The target is a DUF2007 domain-containing protein from a Planctomycetota bacterium.

Target sequence: MATDPNRPIVLTDYLTDIEARLLIGYLEDSEIPAFHGAIGGNSGWPVAGGYAQVIVRACDLERARIAMARMQSEPDPDEDFPGG

Starting nanobody (VHH) binder, numbered sequentially along the chain: QVQLQESGGGLVQAGGSLRLSCAASRSIEDLPMTNWYRQPPGMQRELVATIRTLNRIDYADSVKGRFTISRDRARNTVYLQMNSLKPEDTGVYYCNAPMTDGDDFEKYDYWGQGTQVTVSS

Predicted complex (target, then binder):
């Protein structure tokens, strides 16, 4: 239940498989275990390939949200540009 | 729960511009996806634009280059900037935020009440 620190929680959804793998890799590099969720199929949403979920443990949810927000606001560190 | 409220609709001449706003009752960073739909008179509701986690943005072909979706995290608001408006853009515009609740994996589909956009020739 609600108090289990390891219970699975959906961090986000409506990702492509590639986006989900990127987010999972980012989270795991930050020492946050993350998992592909089951693809829910019935939104009627016409956006291509966008039904993957990323799941984390309840105890990690806040850290995962912070990490995901950083990923969305930061440029790719491997880019050729000198920075920013 | 999430409450969504649209604003910014109105009557505008063809070639004009409007900016629609969708104010959310909680942080928009927690929403995996926010959409704009429109319902033209006598037609089915259709997707116009989406902004998703990881800043993925998609547009319907009919509005590409004319409409821009964006968000302002400080104001918990998603915008739709509509330029070069055409009579075909007339309709009720809806803000939509589907999500899966993290605790019990239930799906919720939040909708605003809609705002009318009328483009005269």
């Amino acid at each position: 239940m609600a108090t289990d620190p390891n219970r699975p929680i959906v961090l986000t959804d409506y990702l492509t498989d590639i986006e989900a793998r990127l987010l999972i890799g980012y989270l795991e590099d930050s020492e946050i275990p993350a998992f592909h969720g089951a693809i829910g199929g019935n939104s009627g949403w016409p956006v291509a390939g966008g039904y993957a979920q990323v799941i984390v443990r309840a105890c990690d949810l806040e850290r995962a949200r912070i990490a995901m927000a950083r990923m969305q606001s930061e440029p790719d560190p491997d880019e050729d540009f000198p920075g920013g | 729960q999430v409450q969504l409220q649209e604003s910014g609709g109105g009557l505008v001449q063809a070639g004009g511009s409007l900016r629609l706003s969708c104010a959310a009752s909680r942080s928009i960073e927690d929403l995996p996806m926010t959409n704009w739909y429109r319902q033209p008179p006598g037609m089915q509701r259709e997707l116009v634009a989406t902004i998703r986690t990881l800043n993925r943005i998609d547009y319907a072909d009919s509005v590409k280059g004319r409409f821009t979706i964006s968000r302002d995290r400080a104001r918990n608001t998603v915008y739709l900037q509509m330029n070069s408006l055409k009579p075909e853009d007339t309709g009720v515009y809806y803000c939509n935020a589907p999500m899966t609740d993290g605790d019990d994996f239930e799906k919720y589909d939040y909708w605003g009440q809609g705002t009318q956009v009328t483009v005269s020739s």

All structures and binding effects described here are computed predictions, and none has been measured.

## Candidate 1: P32G

P32G, in CDR1, is predicted to diminish binding. The binder's Pro32 lies against target strand residues Asp13 and Tyr14, whereas the glycine variant cannot be placed reliably. Glycine removes the packing surface of the ring and loosens the backbone, and either change could account for the loss. The starting design remains the parent.

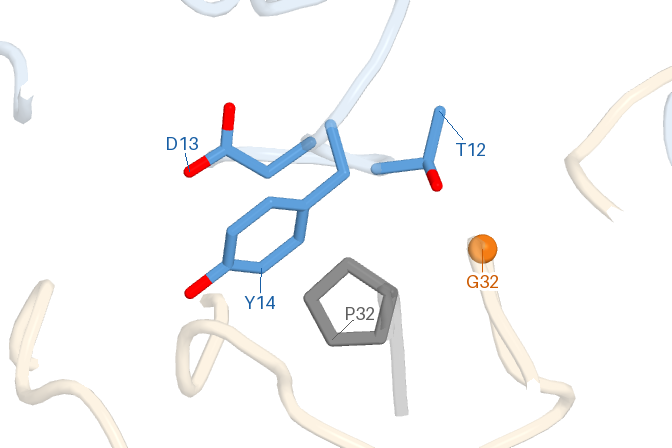
P32G beside target Thr12, Asp13 and Tyr14, with the old side chain gray, the new one orange and target residues blue. In every panel, a dashed line is a polar contact in that particular model; the description keeps to bonds found in a majority of the models.

## Candidate 2: D103S

With D103S in CDR3, predicted binding is essentially unchanged. The parent's Asp103 forms a salt bridge with Arg7 in a target loop, which neutral serine cannot reproduce. The variant's pose is uncertain, but the outcome suggests that this charge pair contributes little. Aspartate is retained.

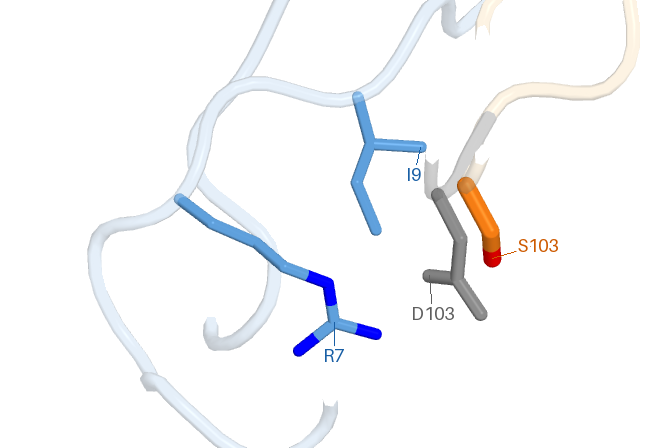
D103S with target Arg7 and Ile9.

## Candidate 3: G102V

The CDR3 mutation G102V gives a poorer predicted binder and is dropped. The parent's Gly102 only grazes the target strand at Pro8, Ile9 and Val10, and no dependable pose emerges with valine. Branching next to the backbone may hinder the loop's approach to this strand.

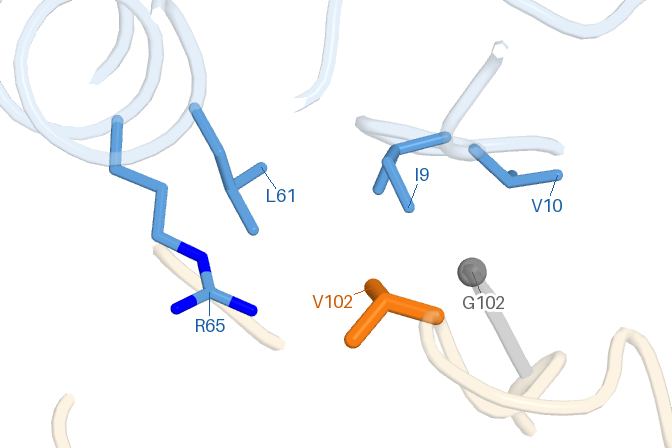
G102V with target Ile9, Val10, Leu61 and Arg65.

## Candidate 4: R56N

R56N, in CDR2, leaves predicted binding about level. The salt bridge from binder Arg56 to Glu19 on a target helix becomes a hydrogen bond from asparagine, and binder Asn55 loses its hydrogen bond to the backbone of target Gln72. A neutral polar partner for Glu19 appears sufficient, but the parent keeps arginine.

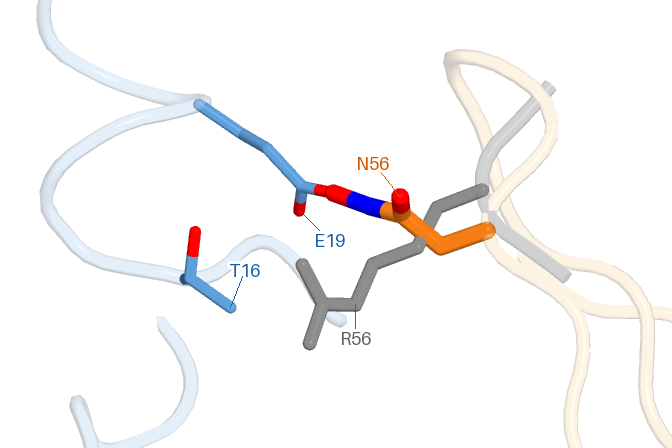
R56N with target Thr16 and Glu19.

## Candidate 5: G102I

G102I is predicted to diminish binding. Isoleucine replaces the glycine that skims target Pro8, Ile9 and Val10, and the resulting complex is poorly defined. Like valine, it is hydrophobic and branches at the first side-chain carbon, so this shape may suit the loop poorly. The parent is unchanged.

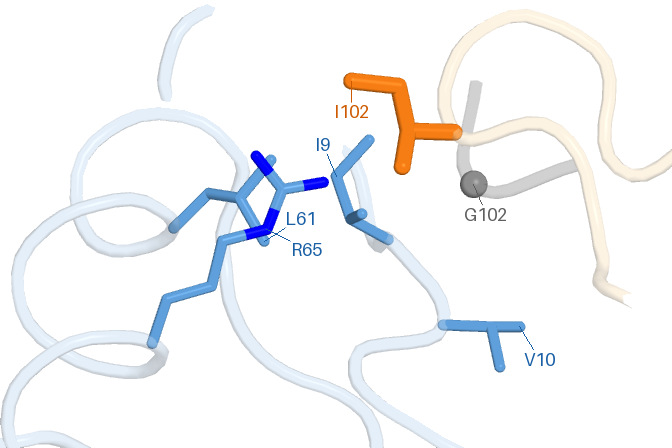
G102I with target Ile9, Val10, Leu61 and Arg65.

## Candidate 6: L54W

The L54W candidate, altered in CDR2, is a comparable predicted binder and is not adopted. Leucine rests on target Glu19 and Met71, and its backbone hydrogen-bonds to Gln72. Tryptophan packs against these residues and reaches Leu23, but lacks the backbone bond.

Nearby, binder Arg56 gains a hydrogen bond to the target's Tyr14 backbone, while binder Thr53 and Asn55 lose theirs to target Thr12 and Gln72. The wider packing and the lost polar contacts may offset one another.

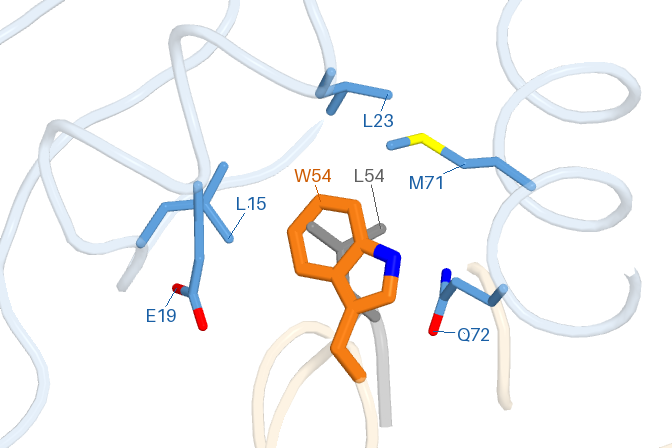
L54W with target Leu15, Glu19, Leu23, Met71 and Gln72.

## Candidate 7: T100I

Introducing T100I into CDR3 yields a poorer predicted binder. The parent's Thr100 packs against target Val10 and hydrogen-bonds to Asp13 through both its backbone and its side chain. The isoleucine variant has no trustworthy pose. Replacing a hydroxyl with hydrocarbon probably deprives the target's carboxylate of a useful partner, and threonine stays.

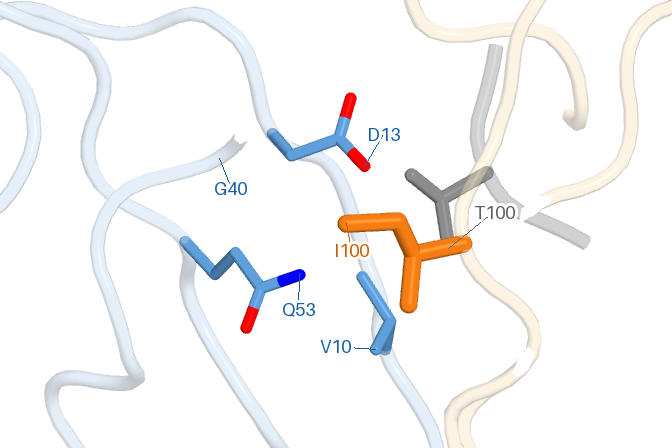
T100I with target Val10, Asp13, Gly40 and Gln53.

## Candidate 8: M33I

M33I, in CDR1, has little effect on predicted binding. Methionine contacts target Tyr14 and Trp45; isoleucine keeps Tyr14 and exchanges Trp45 for Val47 in the same target loop. In this parent, one hydrophobic contact seems to substitute for another. The mutation is not carried forward.

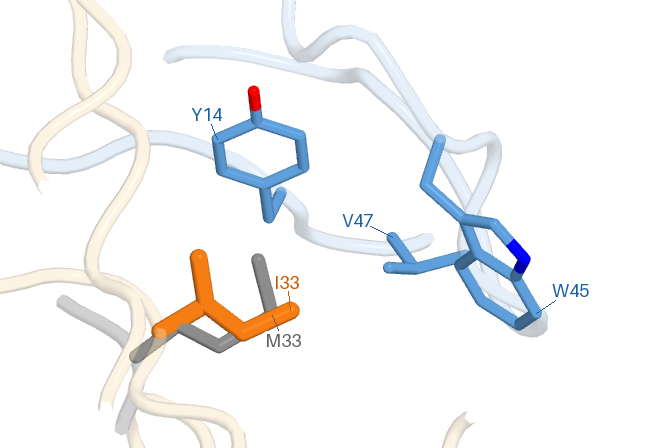
M33I with target Tyr14, Trp45 and Val47.

## Candidate 9: P98K

The CDR3 mutation P98K is predicted to boost binding, and this candidate becomes the parent. Lysine packs against target Tyr14, as proline did, but the binder shifts on the target. Binder Met33 gains contact with target Tyr51, binder Thr50 with target Pro46, and binder Leu54 moves from target Glu19 toward Gln72. Binder Arg26 also leaves the vicinity of the like-charged target Arg65.

Lysine makes no new salt bridge, so the benefit probably comes from the repositioning, which removal of the proline's backbone constraint may permit.

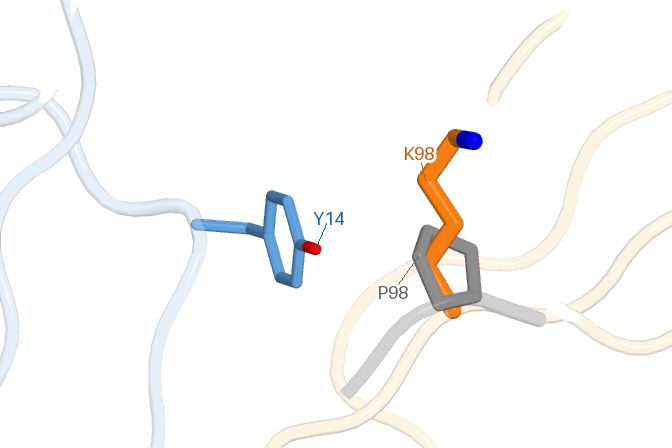
P98K with target Tyr14.

## Candidate 10: L54E

L54E produces a much poorer predicted binder and is discarded. In the new parent, Leu54 sits against target Met71 and Gln72 and keeps its backbone hydrogen bond to Gln72. The glutamate variant cannot be positioned with confidence. A carboxylate is plausibly costly on this partly hydrophobic surface, particularly with the target's acidic Glu19 nearby.

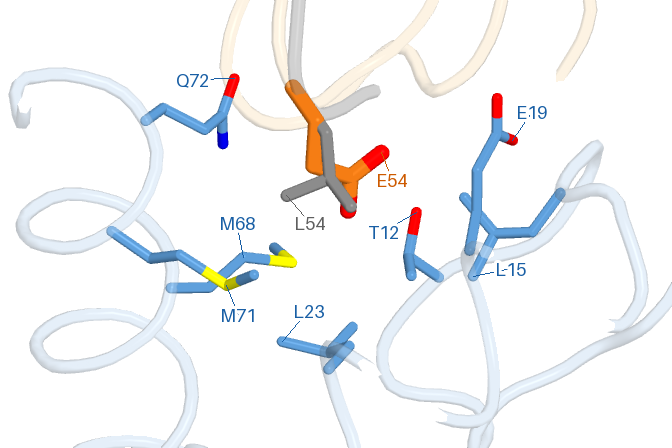
L54E, laid onto the parent's pose, with target Leu15, Glu19, Leu23, Met68, Met71 and Gln72.

## Candidate 11: M33L

M33L is predicted to diminish binding, so methionine is kept. The binder's Met33 now spans target Tyr14, Pro46 and Tyr51, of which leucine reaches only Tyr14. Binder Asp58 and Ala60 also lose contact with target Pro46 and Trp45, respectively, although binder Leu54 regains target Glu19.

Reduced packing along the target's Trp45 loop is the likely cost. Isoleucine, tolerated in the earlier parent, still touched this loop.

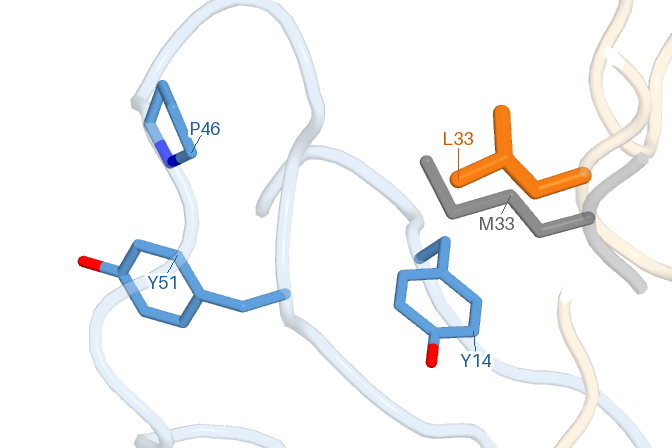
M33L with target Tyr14, Pro46 and Tyr51.

## Candidate 12: G102D

G102D is predicted to diminish binding sharply and is not retained. The parent's Gly102 now shares a backbone-to-backbone hydrogen bond with target Val10, while the aspartate variant has no well-defined pose. A short, charged side chain may compete with this pairing or sit poorly near target Ile9 and Leu61. Any attraction to the neighbouring target Arg65 apparently fails to compensate.

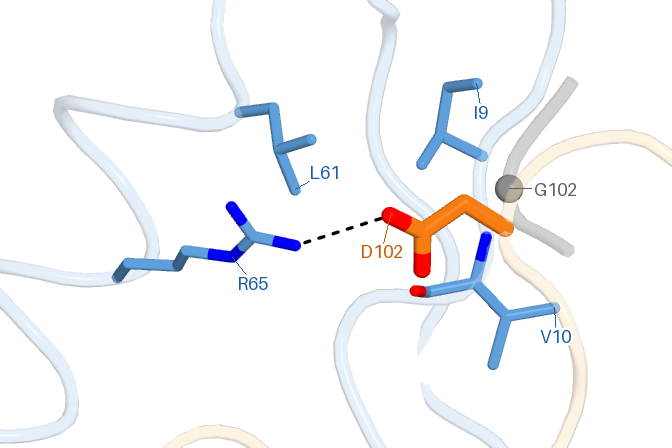
G102D with target Ile9, Val10, Leu61 and Arg65.

## Candidate 13: L54G

With L54G, the candidate is a poorer predicted binder, and leucine stays. The packing against target Met71 and Gln72 and the backbone bond to Gln72 give way to a marginal contact with Gln72 alone. Binder Thr53 also stops packing against target Thr12 and Leu15. Together with the tryptophan and glutamate results, this suggests that position 54 needs hydrophobic bulk, which may also steady its neighbour.

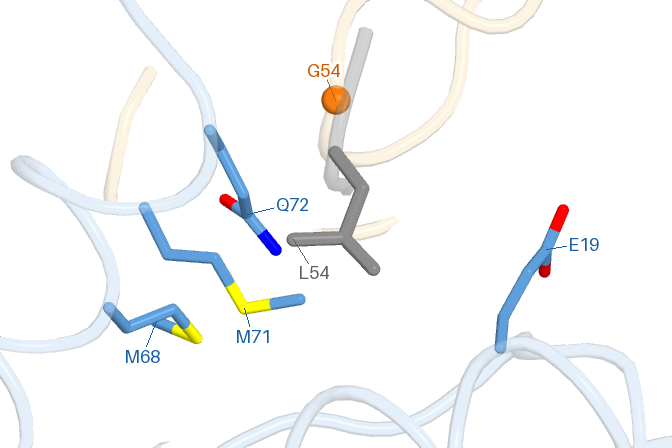
L54G with target Glu19, Met68, Met71 and Gln72.

## Candidate 14: K107R

K107R, in CDR3, gives a better predicted binder that becomes the parent. Lysine only brushes target Asp13, Tyr14 and Gln53. Arginine forms a salt bridge with Asp13, packs against Tyr14 and Ile39, and hydrogen-bonds to the target backbone at Gly40 and Tyr51. The backbone of binder Phe105 also gains a hydrogen bond to target Gln53.

Both side chains are positive, so the gain probably reflects geometry: the flat guanidinium group can donate hydrogen bonds in several directions while lying against an aromatic ring.

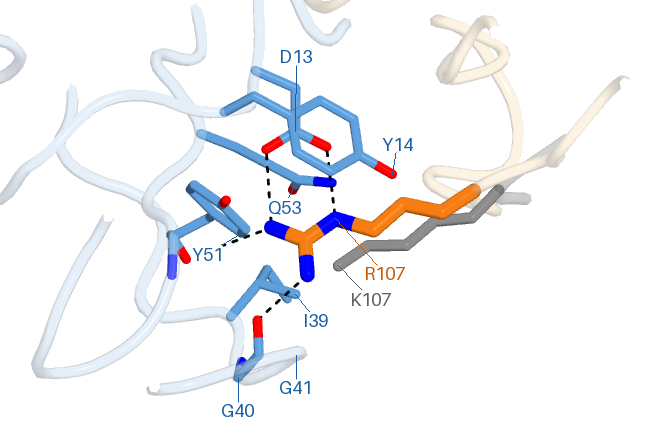
K107R with target Asp13, Tyr14, Ile39, Gly40, Gly41, Tyr51 and Gln53.

## Candidate 15: G102R

G102R is predicted to boost binding and is carried forward in the new parent. Arginine preserves the backbone pairing that glycine made with target Val10, adds hydrogen bonds to the backbone of Val10 and Leu11, and packs against the target helix at Leu61. It lies close to the like-charged target Arg65, which nevertheless gains a salt bridge with binder Asp30.

The position therefore has room for a large residue. Unlike valine, isoleucine and aspartate, arginine has a long, unbranched stem ending in hydrogen-bond donors, which may explain the difference, although those mutations were tested in earlier parents.

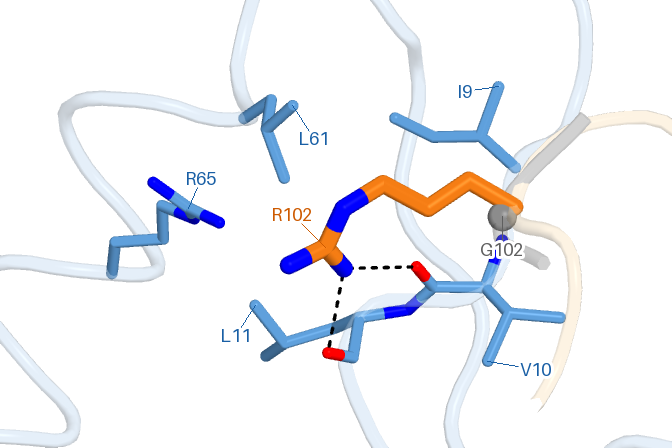
G102R with target Ile9, Val10, Leu11, Leu61 and Arg65.

## Candidate 16: R56K

Predicted binding holds steady with R56K. Arginine both packs against target Glu19 and forms a salt bridge with it, whereas lysine keeps only the packing. As with asparagine at this position, the salt bridge appears dispensable. Arginine remains in the parent.

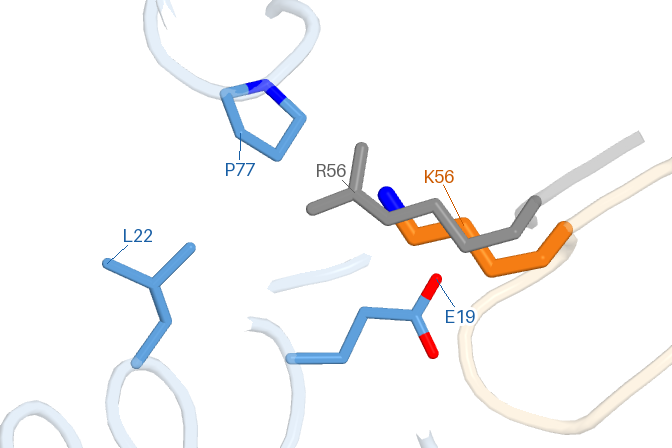
R56K with target Glu19, Leu22 and Pro77.

## Candidate 17: D58R

The CDR2 charge reversal D58R makes no clear difference to predicted binding and is set aside. Aspartate rests against target Pro46, which arginine contacts only faintly. Neither forms a salt bridge with the target, consistent with a peripheral position where charge matters little.

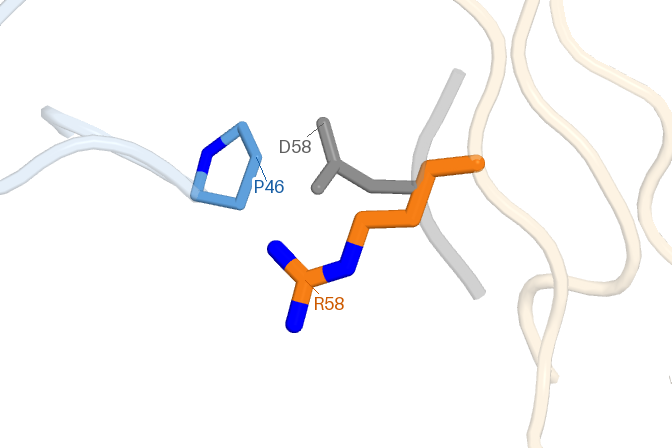
D58R with target Pro46.

## Candidate 18: R107Y

R107Y is a far poorer predicted binder than the parent, which keeps arginine. Tyrosine still packs against target Tyr14 but loses the salt bridge with Asp13 and the hydrogen bonds to the Gly40 and Tyr51 backbone. Binder Thr100 no longer packs against target Val10, and binder Phe105 loses its backbone bond to target Gln53.

New contacts from binder Leu54 to target Met71 and binder Arg73 to target Gln72 do not make up the difference. Aromatic packing alone seems unable to replace the polar network of arginine.

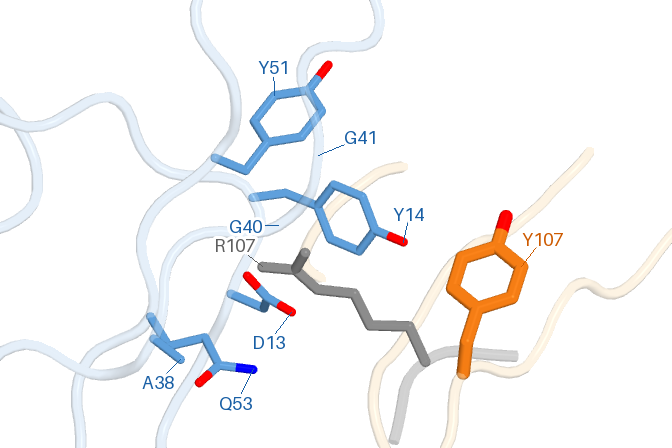
R107Y with target Asp13, Tyr14, Ala38, Gly40, Gly41, Tyr51 and Gln53.

## Candidate 19: E29D

E29D, in CDR1, is neutral for predicted binding. Neither glutamate nor the shorter aspartate makes a persistent contact with the target, and the charge is conserved, so little change is expected. The parent is retained.

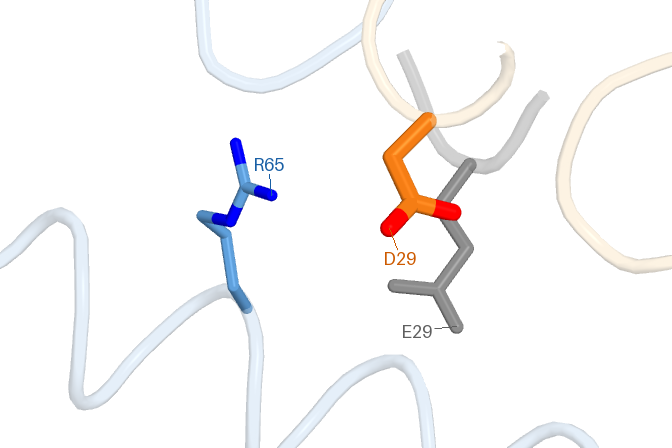
E29D with target Arg65.

## Final design and target preferences

The best design is candidate 15, which carries P98K+G102R+K107R. It is a far better predicted binder than the starting nanobody, and its interface is modelled with moderate confidence.

Final sequence: QVQLQESGGGLVQAGGSLRLSCAASRSIEDLPMTNWYRQPPGMQRELVATIRTLNRIDYADSVKGRFTISRDRARNTVYLQMNSLKPEDTGVYYCNAKMTDRDDFERYDYWGQGTQVTVSS

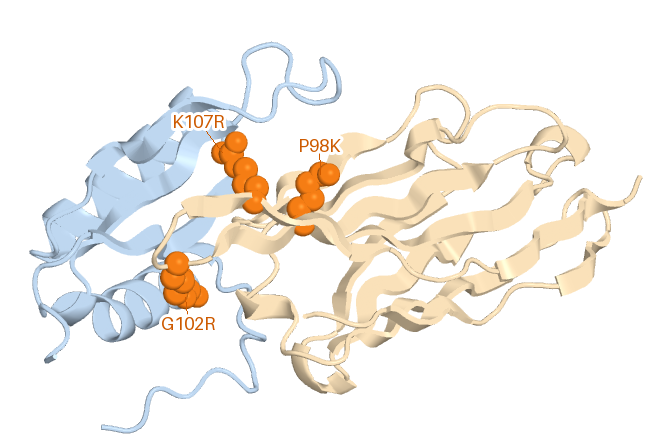
The whole final complex, with the target pale blue, the binder pale orange and the side chains that differ from the start shown as orange spheres.

The predictions favor a binder whose CDR3 engages the target strand from Pro8 to Tyr14. Arginine is preferred at binder position 107, where it meets target Asp13, Tyr14 and nearby backbone, and at 102, where it bonds to the backbone of target Val10 and Leu11. Binder position 100 favors threonine, whose hydroxyl pairs with target Asp13, and 98 favors lysine over proline, probably through its effect on the pose. Binder Phe105 covers target Pro8, Ile9, Val10 and Ile55, although no alternative is tested there.

Outside CDR3, the predictions favor nonpolar packing: binder Pro32 against target Asp13 and Tyr14, binder Met33 against target Tyr14 and Tyr51, and a substantial hydrophobic residue at binder position 54, near target Leu15, Met68 and Gln72. Binder positions 29, 56, 58 and 103 tolerate the mutations tried, even where a salt bridge is removed.

The predictions argue against glycine at binder positions 32 and 54, leucine at 33, isoleucine at 100, and valine or isoleucine at 102. The mutations most to be avoided place glutamate at 54, aspartate at 102 or tyrosine at 107.